Side-chain changes in a minibinder designed against a polyketide cyclase

Target, a polyketide cyclase from Pseudomonadota: MSINNLETVKKYFKYCVDGKDAERVKEYFDKDVIIHRPDCDAPVHGVENFKKALLEHVINRYESIETTFSKEVVTDDVVVVHLKHVARGSNTWHGFDVHGKDVTWTALTYFRFNVEGKVEEEIVERNELFMAKQVGIIDYQ

Starting binder, 76 residues: MSGEISIEALMRRMAVLLEKLKDFPKEQAIEVLRLYYEAVASHLEYYEAMGIPEGIEELKAALEAIRDAIEELESS

Co-folded model of the target and the binder:
Amino acid sequence: MSINNLETVKKYFKYCVDGKDAERVKEYFDKDVIIHRPDCDAPVHGVENFKKALLEHVINRYESIETTFSKEVVTDDVVVVHLKHVARGSNTWHGFDVHGKDVTWTALTYFRFNVEGKVEEEIVERNELFMAKQVGIIDYQ
Amino acid sequence: MSGEISIEALMRRMAVLLEKLKDFPKEQAIEVLRLYYEAVASHLEYYEAMGIPEGIEELKAALEAIRDAIEELESS
């Protein structure tokens, strides 16, 4: 049960995010999924709205994205991953142009699964300081 | 600007997370809370470094709430 849920999370990032295939989110997420994002004032409701948000704000924003995992916490129906994204291409963050550089950040993502093995709730947090250090707007030792 | 933090939304996400973690085994809940502490601390440090004053006290309160939740679990 729980090991299958971790594999579902990894497939989501591999195929939907890194593979730039927003349509495939329907394979991993419940139709009525609720997604809490740091860039939204209110939760995203439903897999169709999530698909649109992923396409517009992630897949089409970057020319390439690669995701790696550093920490995984797995319970019966929950997966929490600590991950790192490496992105290339046209990318603006707080008005800074990072075009042509690798831009990385870390995120912590909580996934709760239903009995059918699909994600029914996701909570996302990002490490914005990590990106700021890399683009040189913060000098941190 | 795009990607700005909604402090109200952050506090709602934290409340949801804290409630969900009540069903975790204690050690796993502590592990998740420590990871969330670092994520929220990163938001605070970013705001401070950028000179963004809005939300600083709320971010500090969120860090205190996470720390308090960890301490409660460690003492139970």

The site lay across several target strands, where V73, V78, V80, L108, Y110 and I123 formed a largely nonpolar surface alongside the charged K71, R112, E121 and E125. It also included the target loop around D41 and a helix and loop carrying E128, L129, A132, I137 and I138. The binder met this site with two helices, the loop between them and its N-terminal segment. All structures and effects on binding described here were computed, not measured in a laboratory. Each mutant was made from, and compared with, the best design so far, called the parent. All changes were in the binder.

(1) Given E31D, the mutant was expected to bind about as well as the parent. In binder helix 2, E31 had rested against target K71 and V73 and formed a salt bridge with K71. Aspartate keeps the charge but is one carbon shorter, and D31 lost the bridge and only grazed V73. This suggested that the bridge contributed little. The change was not kept.

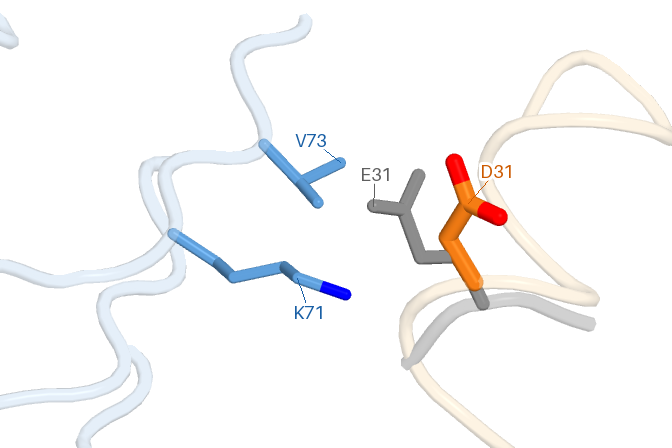
E31D beside target K71 and V73, with the old side chain in gray, the new one in orange and target residues in blue. In every panel, a dashed line is a polar contact in that particular model; the discussion ignores those that don't recur across predictions.

(2) L35Q was estimated to diminish binding sharply. L35, in binder helix 2, had packed against target K71, H82 and L108. The mutant could not be placed reliably on the target, so its contacts were unknown. A polar amide was probably a poor substitute for leucine beside the nonpolar L108, since burying it without hydrogen-bond partners is costly. The parent was retained.

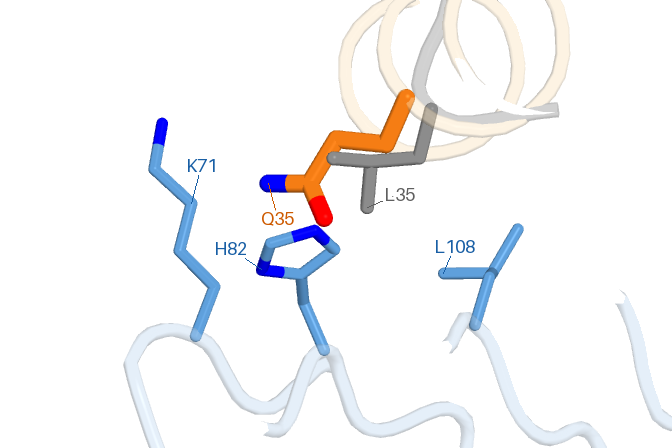
L35Q with target K71, H82 and L108.

(3) After R13P, the modelled interface was less stable. From helix 1, R13 had touched target H36, R37, P38 and I123, with a hydrogen bond to the R37 backbone and a salt bridge to E125. Proline reached only H36 and P38, and the binder shifted on the target. The missing polar bonds and proline's tendency to distort helices may both have contributed. The change was discarded.

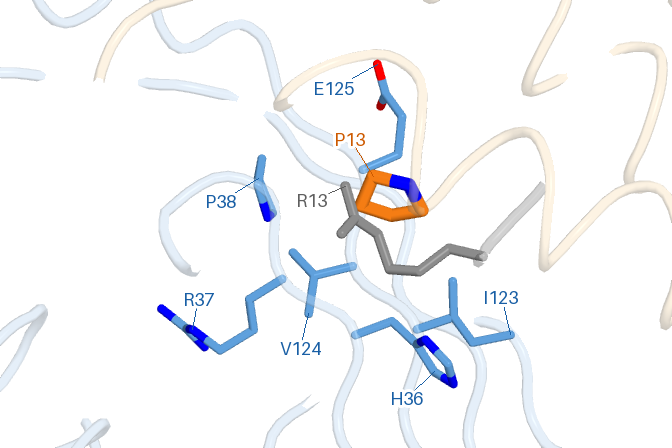
R13P with target H36, R37, P38, I123 and E125.

(4) Predicted binding by the K20S mutant far surpassed that of the parent. K20, in helix 1, had lain against target Y110 and formed a salt bridge with E121, but it also sat near the target's positively charged R112. Serine gave up the bridge, stayed against Y110 and added a hydrogen bond to it. Relief from repulsion, together with the new bond, probably outweighed the lost bridge. This mutant became the parent.

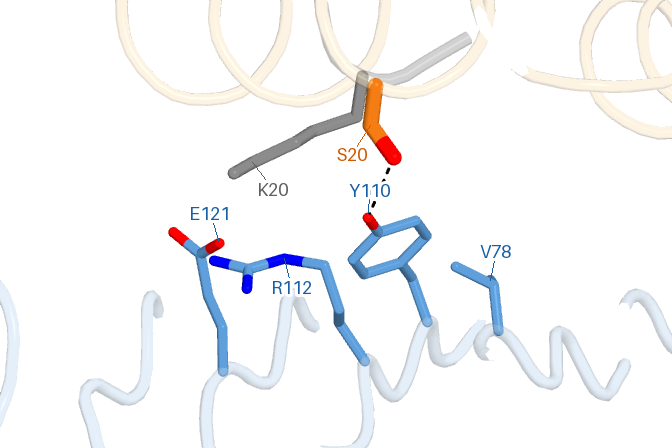
K20S with target V78, Y110, R112 and E121.

(5) With I5F and A49V together, computed binding was about equal to the parent's. In the N-terminal segment, I5 had contacted target E128, whereas F5 only brushed target P38. In helix 2, V49 met target I138 just as alanine had. Neither larger side chain found a substantial new partner, which fitted the outcome, although their separate effects were unknown. Neither change was kept.

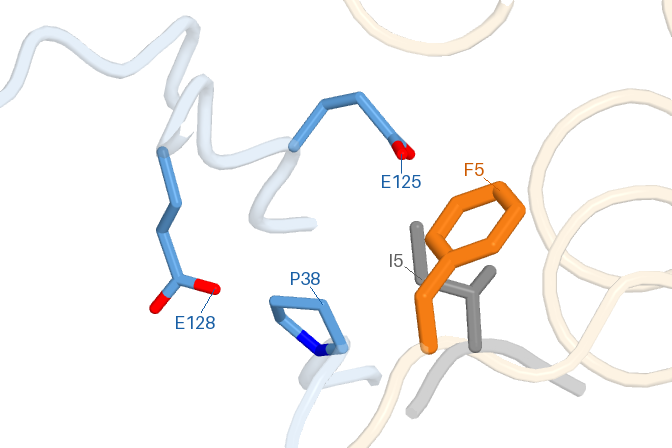
I5F with target P38, E125 and E128.

(6) R13F was predicted to be strongly unfavorable for binding. In the parent, this helix 1 arginine contacted target H36, P38 and I123 and paired with E125. Phenylalanine retained only I123. The binder moved, and its R12 and Q28 lost their hydrogen bonds to the target backbone at D41 and V74. Since phenylalanine fits a helix more readily than proline, the two results pointed to a need for arginine's reach and charge. R13 was retained.

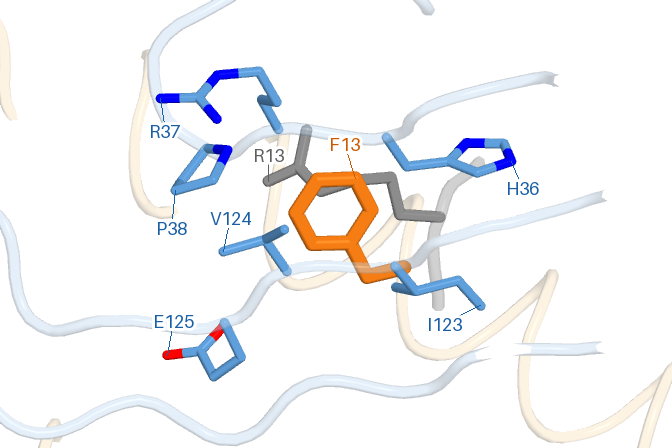
R13F with target H36, P38, I123 and E125.

(7) Given L17I and Y46F, the mutant was expected to bind better than the parent. In helix 1, I17 kept leucine's contact with target Y110 and also reached I123. In helix 2, F46 kept tyrosine's contacts with target L129, A132 and I138 and added E128. The branched isoleucine may have fitted the strands more closely, and a ring without a hydroxyl may have suited its mostly nonpolar neighbors, but neither change was tested alone. Both were carried into the new parent, alongside K20S.

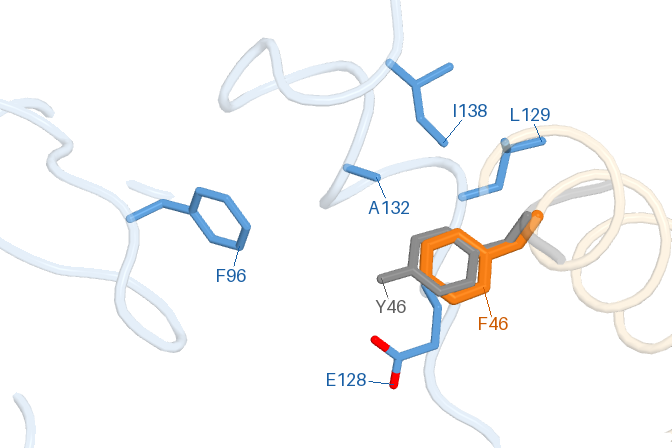
Y46F with target E128, L129, A132 and I138.

(8) A39H was estimated to weaken binding. A39, in helix 2, had made only glancing contact with target L108 and E125. Histidine pressed against both and against R126, but the binder shifted and its H43 lost a hydrogen bond to target E125. The ring probably needed more room than this position offered, so its contacts came at the expense of existing ones. The change was dropped.

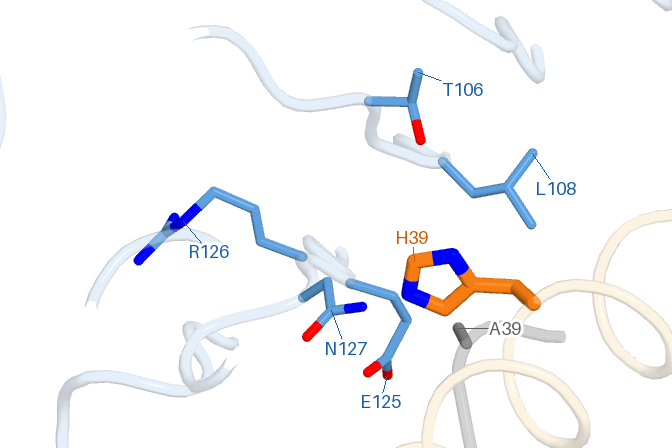
A39H with target L108, E125 and R126.

(9) After F24H, the interface was predicted to be less stable. F24, in the loop between the binder helices, had rested on target T75 and V78. Histidine kept both contacts and added hydrogen bonds to target T75 and D77. Those bonds may not have repaid the cost of removing a polar ring from water and setting it against valine. The parent stood.

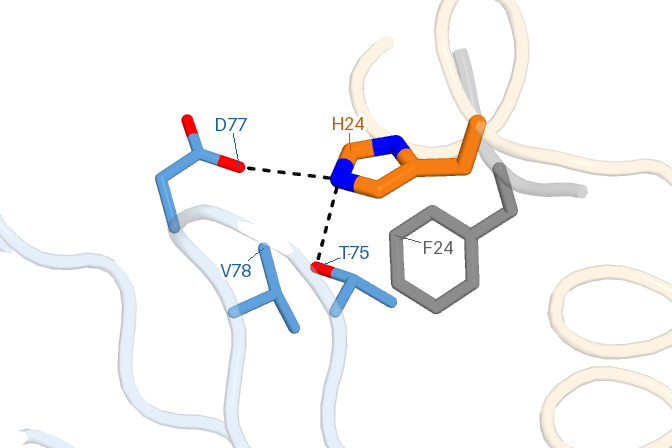
F24H with target T75, D77 and V78.

(10) Modelled binding by the V16I mutant resembled that of the parent. Valine and isoleucine at this helix 1 position both lay against target I123, and no other contacts changed. The extra carbon apparently neither filled a gap nor caused crowding. V16 was retained.

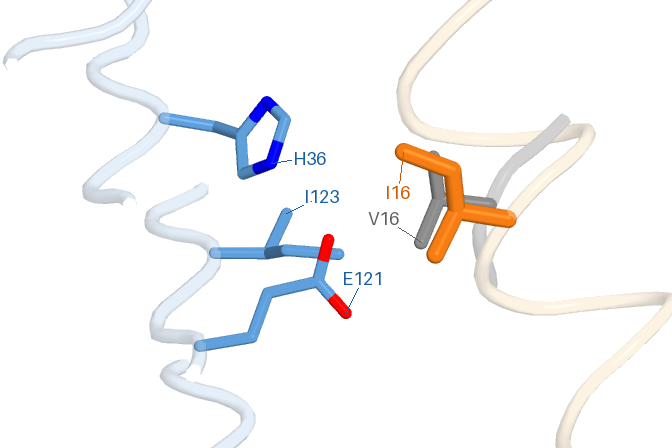
V16I with target H36, E121 and I123.

(11) With V32L and L35V, both in helix 2, computed binding was far worse than the parent's. L32 touched target V73 and V80 as valine had, while V35 kept leucine's contact with target L108 and added H82. Elsewhere, binder Q28 lost its hydrogen bond to the target V74 backbone, and binder F46 lost contact with target L129. The altered shapes may have disturbed the seating of the helix, but the contacts did not explain so large a loss or show which change caused it. Both were discarded.

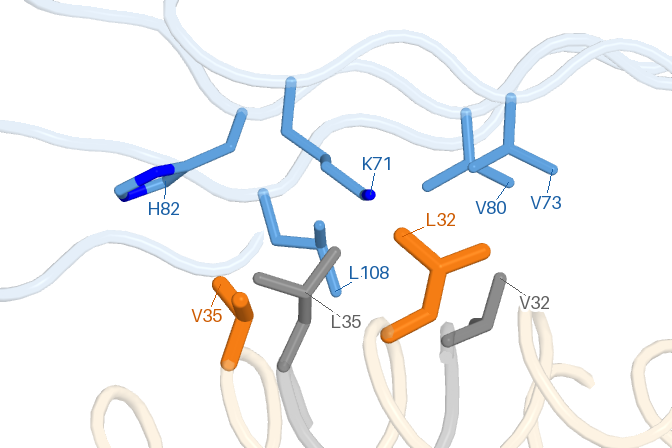
V32L and L35V with target V73, V80, H82 and L108.

(12) F24V was predicted to be unfavorable for binding. In the binder loop, phenylalanine had spanned target T75 and V78, whereas the smaller valine reached only T75. Taken with F24H, this suggested that the position needed both size and nonpolar character. The change was not kept.

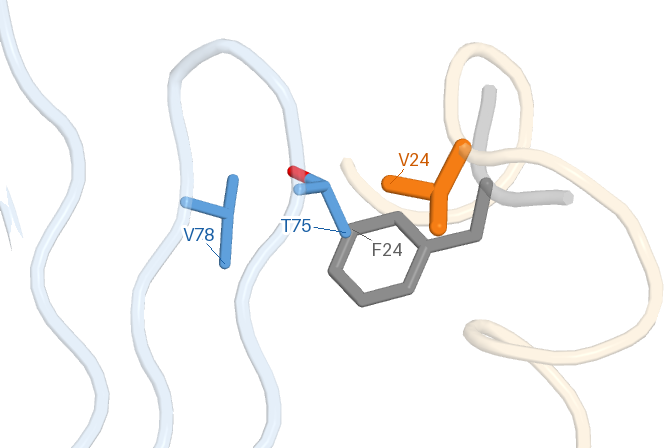
F24V with target T75 and V78.

(13) Given P25T, the mutant was expected to fall short of the parent in binding. P25, in the same loop, had only skimmed target T75, and threonine made no consistent contact with the target. So small a difference in contact hardly explained the result. Proline restricts the backbone and may have helped hold the loop, including F24, in shape. It was retained.

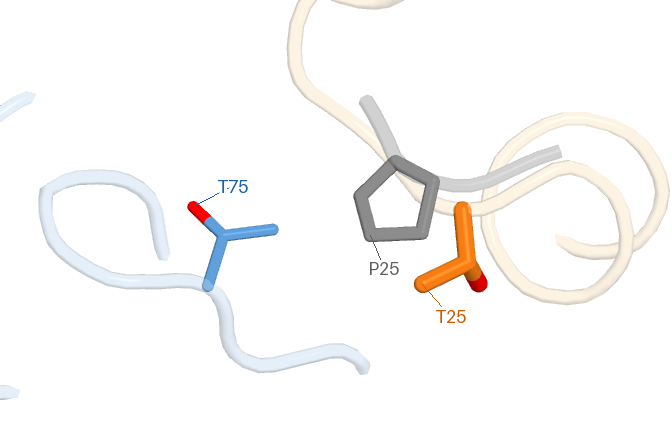
P25T with target T75.

(14) E45K was estimated to leave binding essentially unchanged. E45, in helix 2, had touched target L129 and Y140 and formed a hydrogen bond with Y140. Lysine lost that bond but kept both contacts, probably through the nonpolar part of its chain. The sign of the charge seemed to matter little here, and the parent stayed as it was.

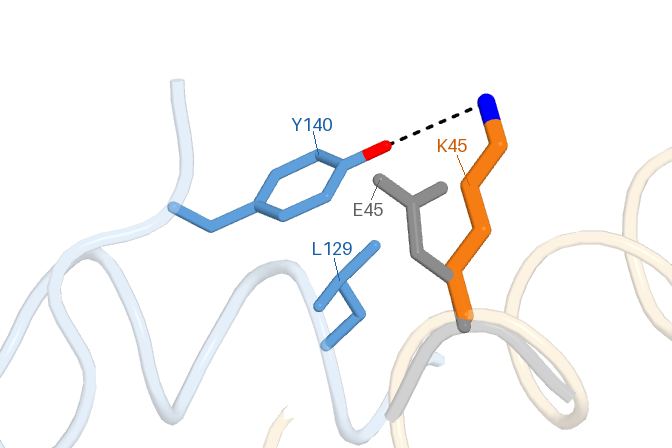
E45K with target L129 and Y140.

(15) After I17V and F24T, the modelled interface was less stable. In helix 1, V17 kept target Y110 but no longer reached I123. In the loop, T24 kept target T75 but lost V78. Each smaller side chain thus gave up a nonpolar contact. The result agreed with the other replacements of F24, though the share due to each change was unknown. Neither was carried forward.

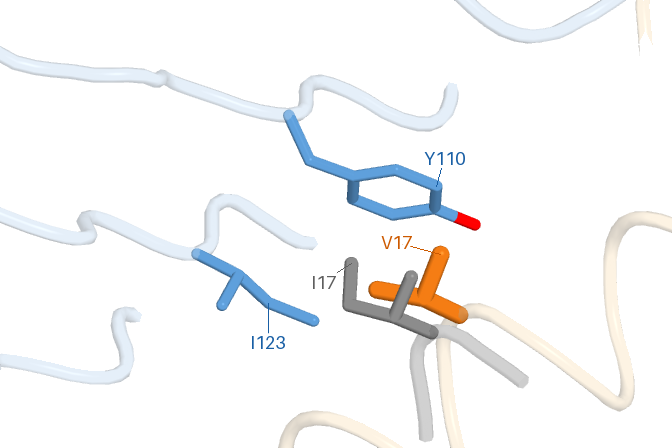
I17V with target Y110 and I123.

(16) Predicted binding by the mutant carrying V32I and H43E trailed far behind that of the parent. Both positions lay in helix 2. I32 kept valine's contacts with target V73 and V80. H43 had formed a hydrogen bond with target E125, whereas E43 placed a second negative charge beside it. Repulsion was a likely cause, but V32I could not be excluded: as in the other mutant with a larger residue at 32, binder Q28 lost its bond to the target V74 backbone. Both changes were discarded.

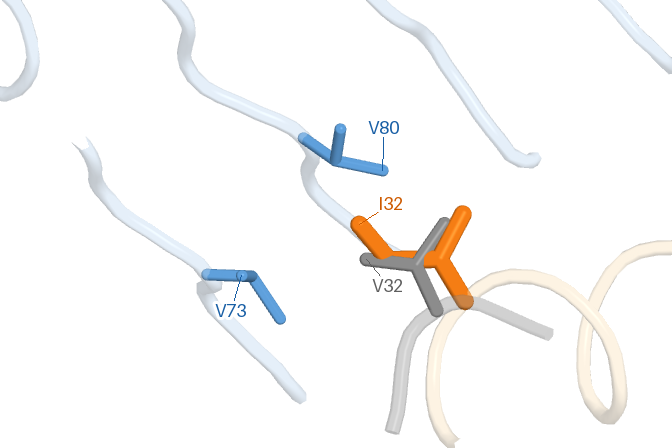
V32I with target V73 and V80.

The best design overall was mutant 7, which carried L17I, K20S and Y46F. It was predicted to bind far better than the starting binder, and its interface was modelled with confidence.

Final binder: MSGEISIEALMRRMAVILESLKDFPKEQAIEVLRLYYEAVASHLEFYEAMGIPEGIEELKAALEAIRDAIEELESS

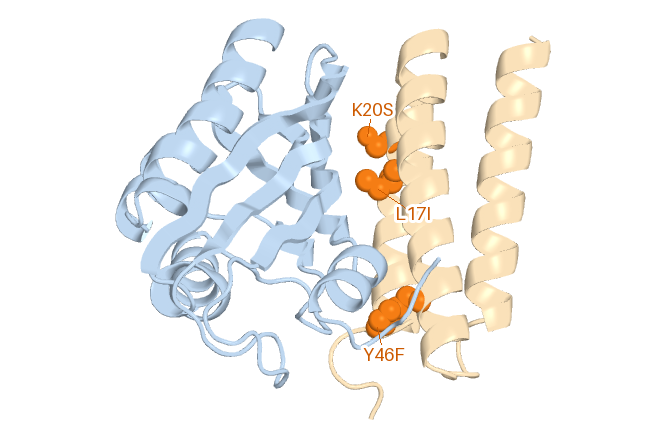
The final complex, with the target in pale blue, the binder in pale orange and the side chains changed by L17I, K20S and Y46F as orange spheres.

The predictions favored a binder that covered the target strands with well-fitted nonpolar side chains: I17 against target Y110 and I123, a large nonpolar ring at 24 against T75 and V78, V32 against V73 and V80, and L35 against L108. Binder F46 extended this packing to target L129, A132 and I138, although I17 and F46 were favored only as a pair, and V32 was never changed alone. The preferred polar residues were arginine at 13 and histidine at 43, both engaging target E125, and a small, uncharged hydrogen-bonding side chain at 20, beside target Y110. Alanine at 39 and proline at 25 were worth keeping despite their scant contacts, while positions 5, 16, 31, 45 and 49 tolerated the changes tried without benefit. The predictions argued against a positive charge near target R112, a negative charge near target E125, bulk at binder position 39, and smaller or more polar side chains at 24 and 35.